# Fitting a nanobody to an acidic and hydrophobic surface

The site on this AIG2 family protein from Methanohalobium posed a mixed chemical problem: hydrophobic side chains, which tend to seek burial, lay among carboxylates, which need water or polar partners. All structures and binding outcomes described here came from computational prediction, not measurement.

Target sequence: MYVFVYGTLKSGCVNSNLLNDADFISSASTIDKYTMLDFGIFPGVVEGNTSKIYGEVYDVDFNTLVSIDEFEGVWFCRDEVRLDNNIIAYMYFLVQIPDAFDNKYEIVESGNWQC

Starting nanobody: EVQLLESGGGLVQAGDSLRLSCAASGRTFSKYSMGWFRQAPGKEREFVAAISSVGNVTYYADSVKGRFTISRDNAKNTVYLQMNSLKPEDTAIYYCAATKLLYRKHLRNPGGYSYWGQGTQVTVSS

Numbering runs sequentially along each chain, without an antibody scheme. Every edit was made in the binder, on the baseline, meaning the best design so far.

## 1. Tyr59Lys and Leu102Ala

Tyr59, in CDR2, grazed the target's Glu47. Leu102, in CDR3, packed against the target's Val46, Gln96 and Ile97, and formed a backbone hydrogen bond with its Val95. Predicted binding after these edits was far worse than the baseline's. No reliable complex emerged. Alanine may have left hydrophobic surface uncovered, though Lys59 could also have been responsible.

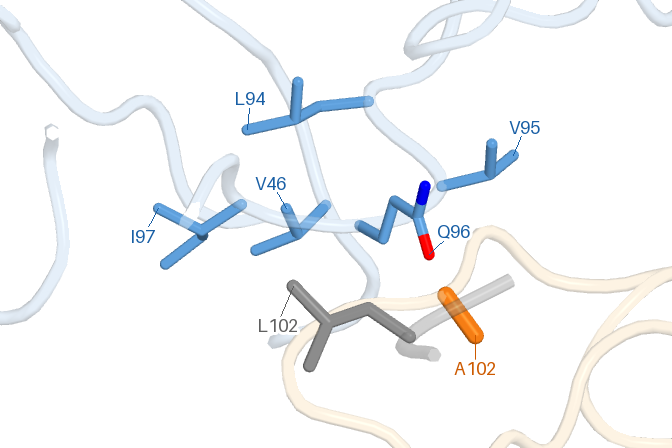
Leu102Ala near target Val46, Val95, Gln96 and Ile97, with the old side chain gray, the new one orange and target residues blue. These views use one predicted model apiece and draw its polar contacts as dashes; some don't hold up in repeat predictions, and the text doesn't count them.

## 2. Val57Asn and Lys100Thr

Val57, in CDR2, rested against target Glu47, while Lys100, in CDR3, contacted target Gln96 and formed a salt bridge with Asp99. Modelled binding worsened sharply. Asn57 hydrogen-bonded to the Glu47 backbone and Thr100 to Gln96, but these bonds apparently could not replace the lost packing and charge pairing.

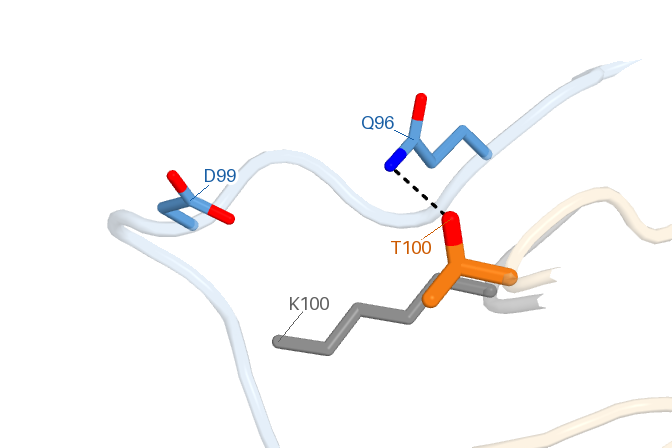
Lys100Thr beside target Gln96 and Asp99.

## 3. Tyr103Ser and Lys105Met

In CDR3, Tyr103 lay against target Cys77 and Phe93 and hydrogen-bonded to Asp79, with which Lys105 formed a salt bridge. Following the edits, predicted binding was reduced. Both replacements made only glancing contact, and the binder's Arg104 also lost its bridge to Asp79. Losing the ring and that carboxylate's partners probably both mattered.

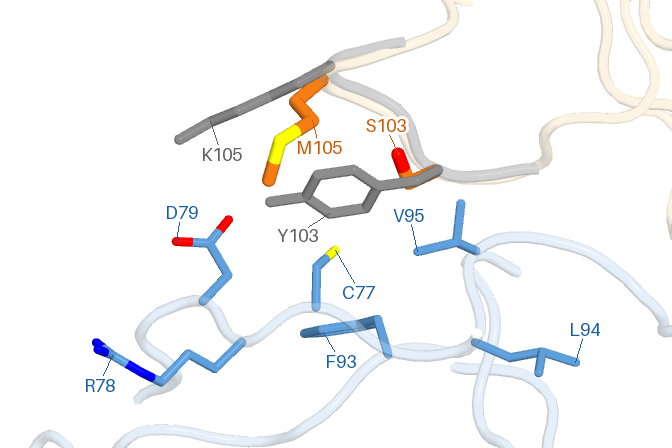
Tyr103Ser and Lys105Met near target Cys77, Asp79 and Phe93.

## 4. Leu102Asp and Arg104Val

Leu102 covered the hydrophobic patch around target Val46, and Arg104 bridged target Glu47 and Asp79. The pair was computed to be highly unfavorable for binding. The binder found no dependable placement, plausibly because it had both put a charge against nonpolar surface and given up a cation between acids.

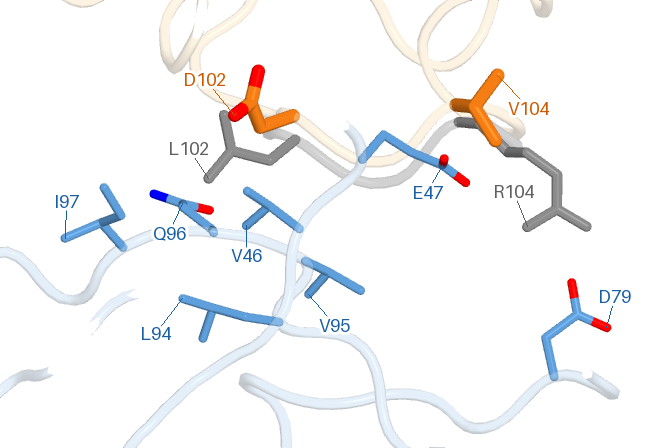
Leu102Asp and Arg104Val near target Val46, Glu47, Asp79 and Ile97.

## 5. Leu101Glu and Arg104Lys

Leu101, in CDR3, leaned on target Gln96, while Arg104 paired with target Glu47 and Asp79. The edits gave a likely better binder, by prediction, and became the baseline. Lys104 kept only the Glu47 bridge, Glu101 brushed target Val95, and the binder's His106 lost contact with Val95. These sparser contacts did not explain the gain.

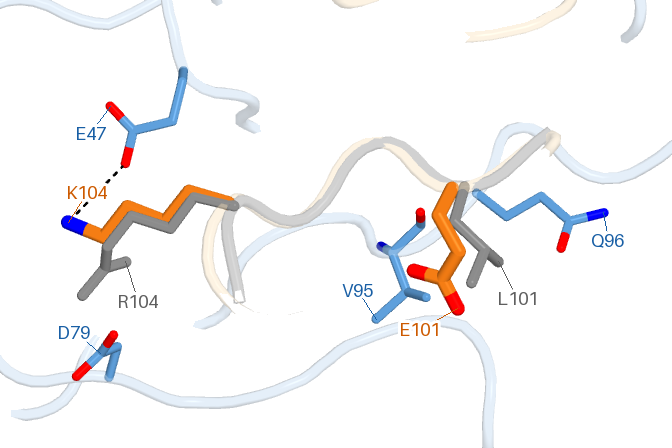
Arg104Lys and Leu101Glu near target Glu47, Asp79, Val95 and Gln96.

## 6. Ser52Gln

Ser52, in CDR2, had no lasting contact with the target. Predicted binding after Ser52Gln was better than the baseline's, and the edit was kept. Gln52 hydrogen-bonded to the backbone of target Glu47, and the binder's Val54 settled against target Val46. The longer side chain probably spanned a gap that serine could not.

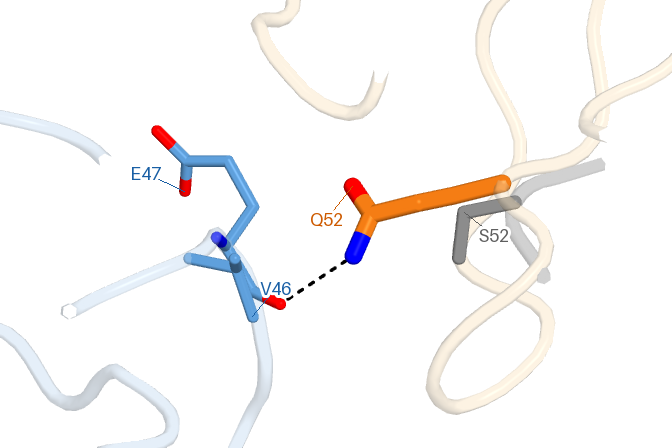
Ser52Gln beside target Val46 and Glu47.

## 7. Gln52Arg and Leu102Tyr

Gln52 held the backbone of target Glu47, and Leu102 lay against target Val46 and Ile97. Computed binding worsened greatly, and no credible complex was obtained. Arginine may have been too long for the backbone contact, or tyrosine's hydroxyl ill suited to the hydrophobic patch.

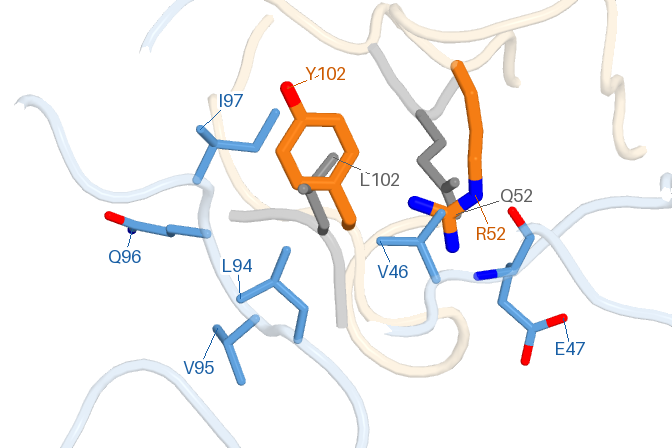
Leu102Tyr and Gln52Arg near target Val46, Glu47 and Ile97.

## 8. Glu101Lys and Tyr103Asn

Glu101 skimmed target Val95, while Tyr103 by now spanned target Cys77, Asp79, Phe93 and Val95. Following these edits, modelled binding was reduced. Lys101 packed against Val95, but Asn103 retained only Cys77. Losing the ring and its hydrogen bond seemed the likelier cause, although the charge reversal was not tested alone.

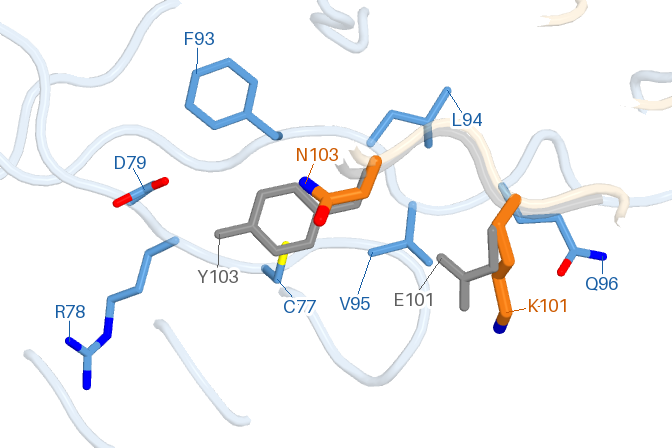
Tyr103Asn and Glu101Lys near target Cys77, Asp79, Phe93 and Val95.

## 9. Leu102Ile

Leu102 touched target Val46, Gln96 and Ile97. Leu102Ile was predicted to be roughly neutral for binding and was not adopted. Isoleucine traded Ile97 for target Leu94 and preserved the backbone bond to Val95, suggesting that the patch accepted either branching pattern.

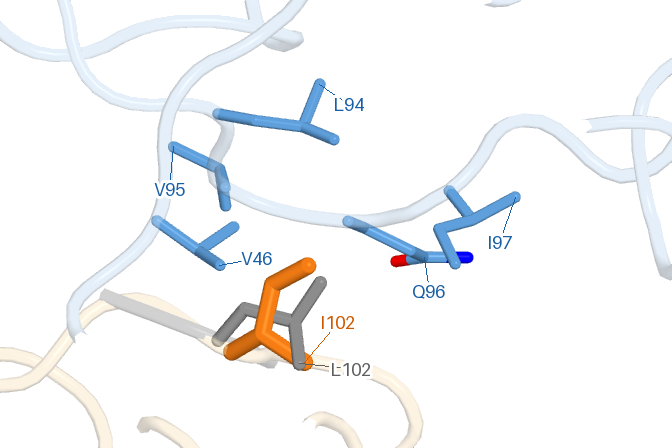
Leu102Ile among target Val46, Leu94, Val95, Gln96 and Ile97.

## 10. Tyr59Pro

Tyr59 made only marginal contact with target Glu47. The edit gave what was predicted to be a far poorer binder. Pro59 had no stable target contact, but so small a loss hardly explained the result. Proline, which lacks a backbone NH, may have distorted the strand flanking CDR2.

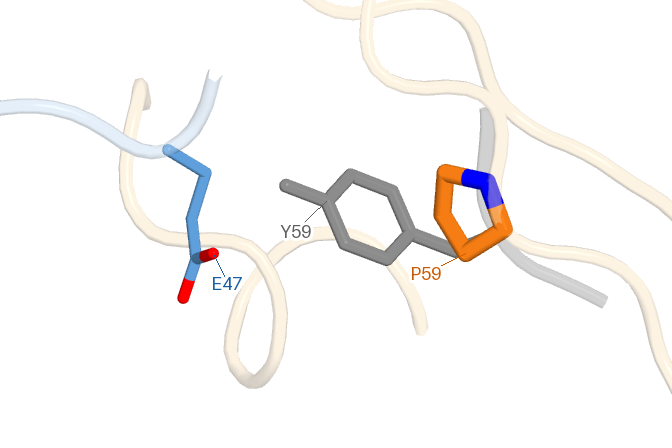
Tyr59Pro near target Glu47.

## 11. Lys100Gln and Tyr103Asp

Lys100 paired with target Asp99, and Tyr103 hydrogen-bonded to target Asp79. Expected binding after these edits was far worse than the baseline's, with no convincing binding geometry. Removing a cation while placing an anion near Asp79 probably opposed the site's charge, besides sacrificing the ring.

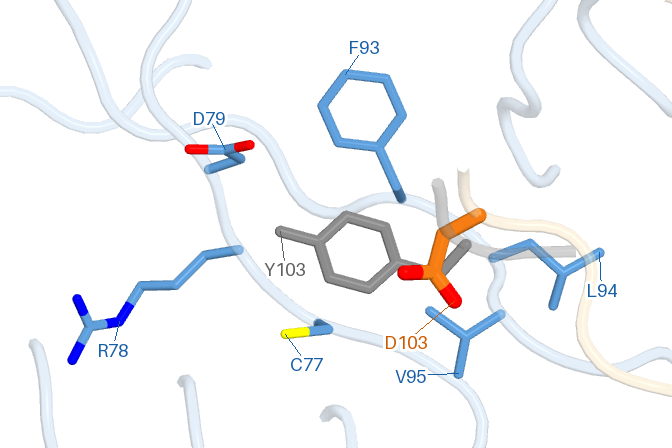
Tyr103Asp near target Cys77, Asp79 and Phe93.

## 12. Val54Ile and Leu102Phe

Val54, in CDR2, and Leu102 both rested on target Val46. Predicted binding held about level, so the baseline stayed. Ile54 shifted to target Ile97, while Phe102 spread over Val46 and Leu94 through Ile97, keeping the backbone bond. The patch apparently had room for a ring, although broader contact brought the pair no advantage.

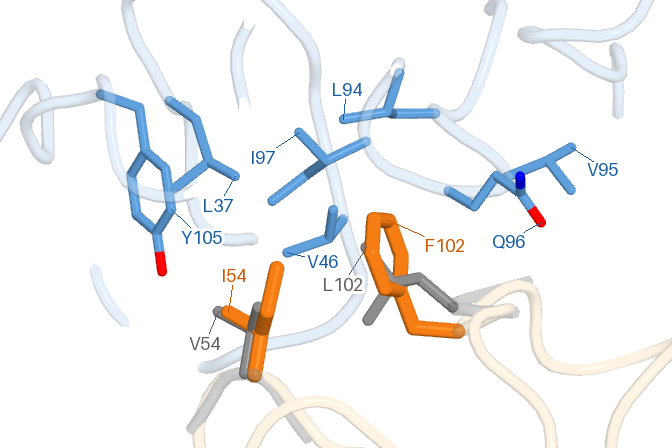
Leu102Phe and Val54Ile near target Val46, Leu94 and Ile97.

## 13. Lys104Tyr

Lys104 lay along target Glu47 and formed a salt bridge with it. Following Lys104Tyr, computed binding was reduced. Tyrosine still touched Glu47 and added a hydrogen bond to target Asp79, yet a neutral donor was seemingly a poor substitute for a cation between these acids.

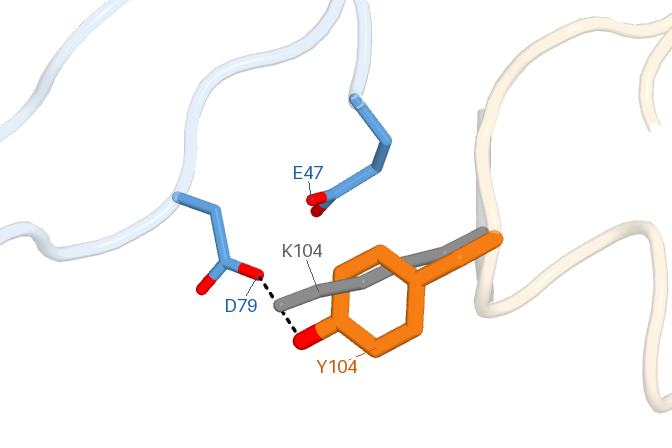
Lys104Tyr near target Glu47 and Asp79.

## 14. Leu102Val and Gly112His

Leu102 contacted target Val46, Gln96 and Ile97, whereas Gly112, later in CDR3, made no persistent contact. The pair was predicted to be favorable for binding and became the baseline. Val102 packed against Val46 and Leu94 and kept its backbone bond, while His112 remained off the interface. The binder's Glu101 and Lys105 gained packing against target Val95 and Asp79, respectively. Either edit might have seated the loop more snugly.

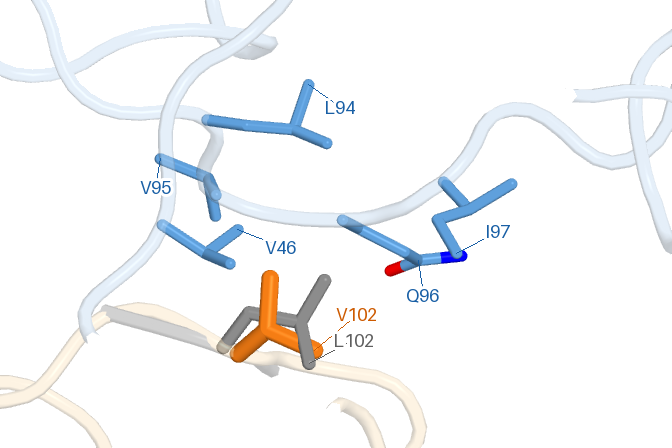
Leu102Val near target Val46, Leu94 and Val95.

## 15. Val54Met and Val102Leu

Val54 and Val102 shared target Val46, and Val102 also touched target Leu94. The edits produced a likely poorer binder in the model. Met54 moved to the target's Leu37 and Tyr105, Leu102 exchanged Leu94 for Ile97, and the binder's Gln52 lost its hydrogen bond. Methionine may have displaced CDR2, but the return to leucine could also have contributed.

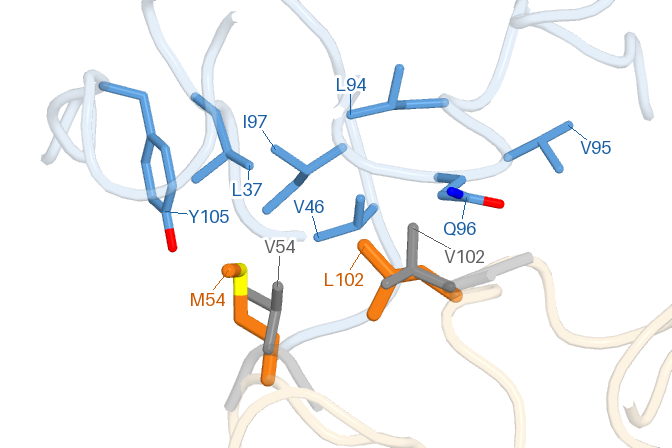
Val102Leu and Val54Met near target Leu37, Val46, Leu94, Ile97 and Tyr105.

## 16. Lys31Ser

Lys31, in CDR1, formed a salt bridge with the target's Asp102. Predicted binding after Lys31Ser was on par with the baseline's, and lysine was retained. Serine scarcely reached Asp102, but the binder's Lys100 took up the bridge, perhaps compensating.

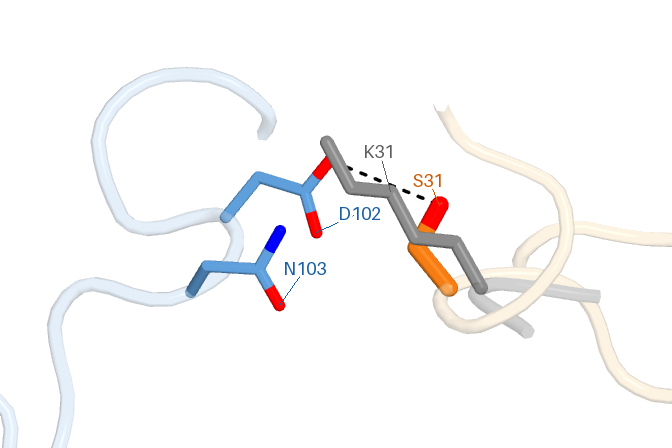
Lys31Ser near target Asp102 and Asn103.

## 17. Tyr103Arg

Tyr103 covered target Cys77, Asp79, Phe93 and Val95, with a hydrogen bond to Asp79. Modelled binding worsened. Arg103 still touched Cys77 and Phe93 and bridged target Glu47 and Asp79, but the binder's Lys104 lost its Glu47 bridge and Val102 its contact with target Leu94. The added cation apparently competed with its neighbor while giving up aromatic packing.

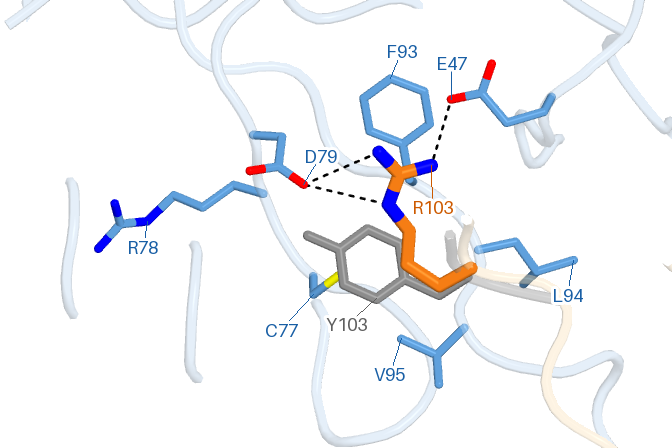
Tyr103Arg near target Glu47, Cys77, Asp79 and Phe93.

## 18. Val102Gln

Val102 sat against target Val46 and Leu94. Following Val102Gln, predicted binding was reduced. Glutamine kept Val46 and the backbone bond to Val95 but lost Leu94, suggesting that a polar amide matched this patch less well than a hydrocarbon.

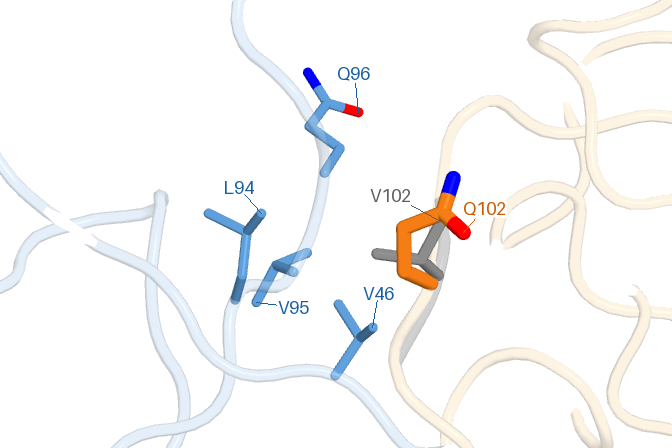
Val102Gln near target Val46, Leu94 and Val95.

## The resulting design

The best design, from trial 14, carried Ser52Gln, Leu101Glu, Leu102Val, Arg104Lys and Gly112His. It was predicted to bind far better than the starting nanobody, with a confidently modelled interface.

Final sequence: EVQLLESGGGLVQAGDSLRLSCAASGRTFSKYSMGWFRQAPGKEREFVAAIQSVGNVTYYADSVKGRFTISRDNAKNTVYLQMNSLKPEDTAIYYCAATKEVYKKHLRNPGHYSYWGQGTQVTVSS

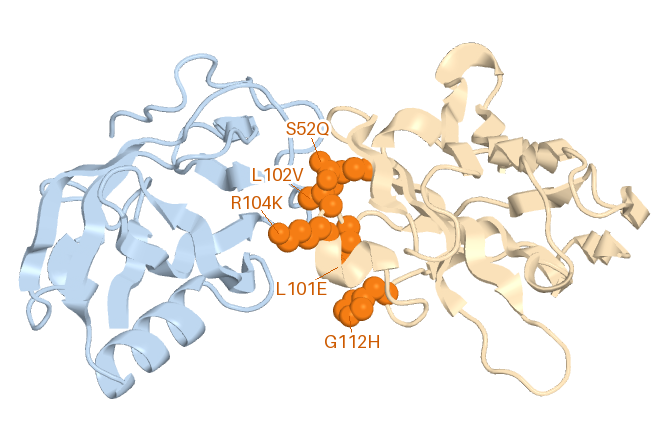
The whole final complex, with the target pale blue, the binder pale orange and side chains differing from the start as orange spheres.

## What the predictions favored

CDR3 carried most of the interface. The predictions favored a nonpolar side chain at binder position 102, against target Val46 and Leu94, with its backbone bonded to Val95. Valine appeared in the best design, though leucine, isoleucine and phenylalanine were accommodated. At 103 they favored tyrosine, whose ring covered target Cys77 and Phe93 while it hydrogen-bonded to Asp79.

Around this core, the favored design set binder lysines 100, 104 and 105 against target Asp99, Glu47 and Asp79, respectively. Only the charge at 104 was tested alone, and the binder's Lys31 appeared dispensable. In CDR2, glutamine at 52 was favored for reaching the Glu47 backbone, with valines at 54 and 57 providing nearby packing. The separate contributions of binder Glu101 and His112 remained unresolved.

The predictions argued against polar or charged side chains at binder position 102, replacing the tyrosine at 103, removing the cation at 104, and proline at 59. New hydrogen bonds and salt bridges tended not to pay when they displaced existing ones.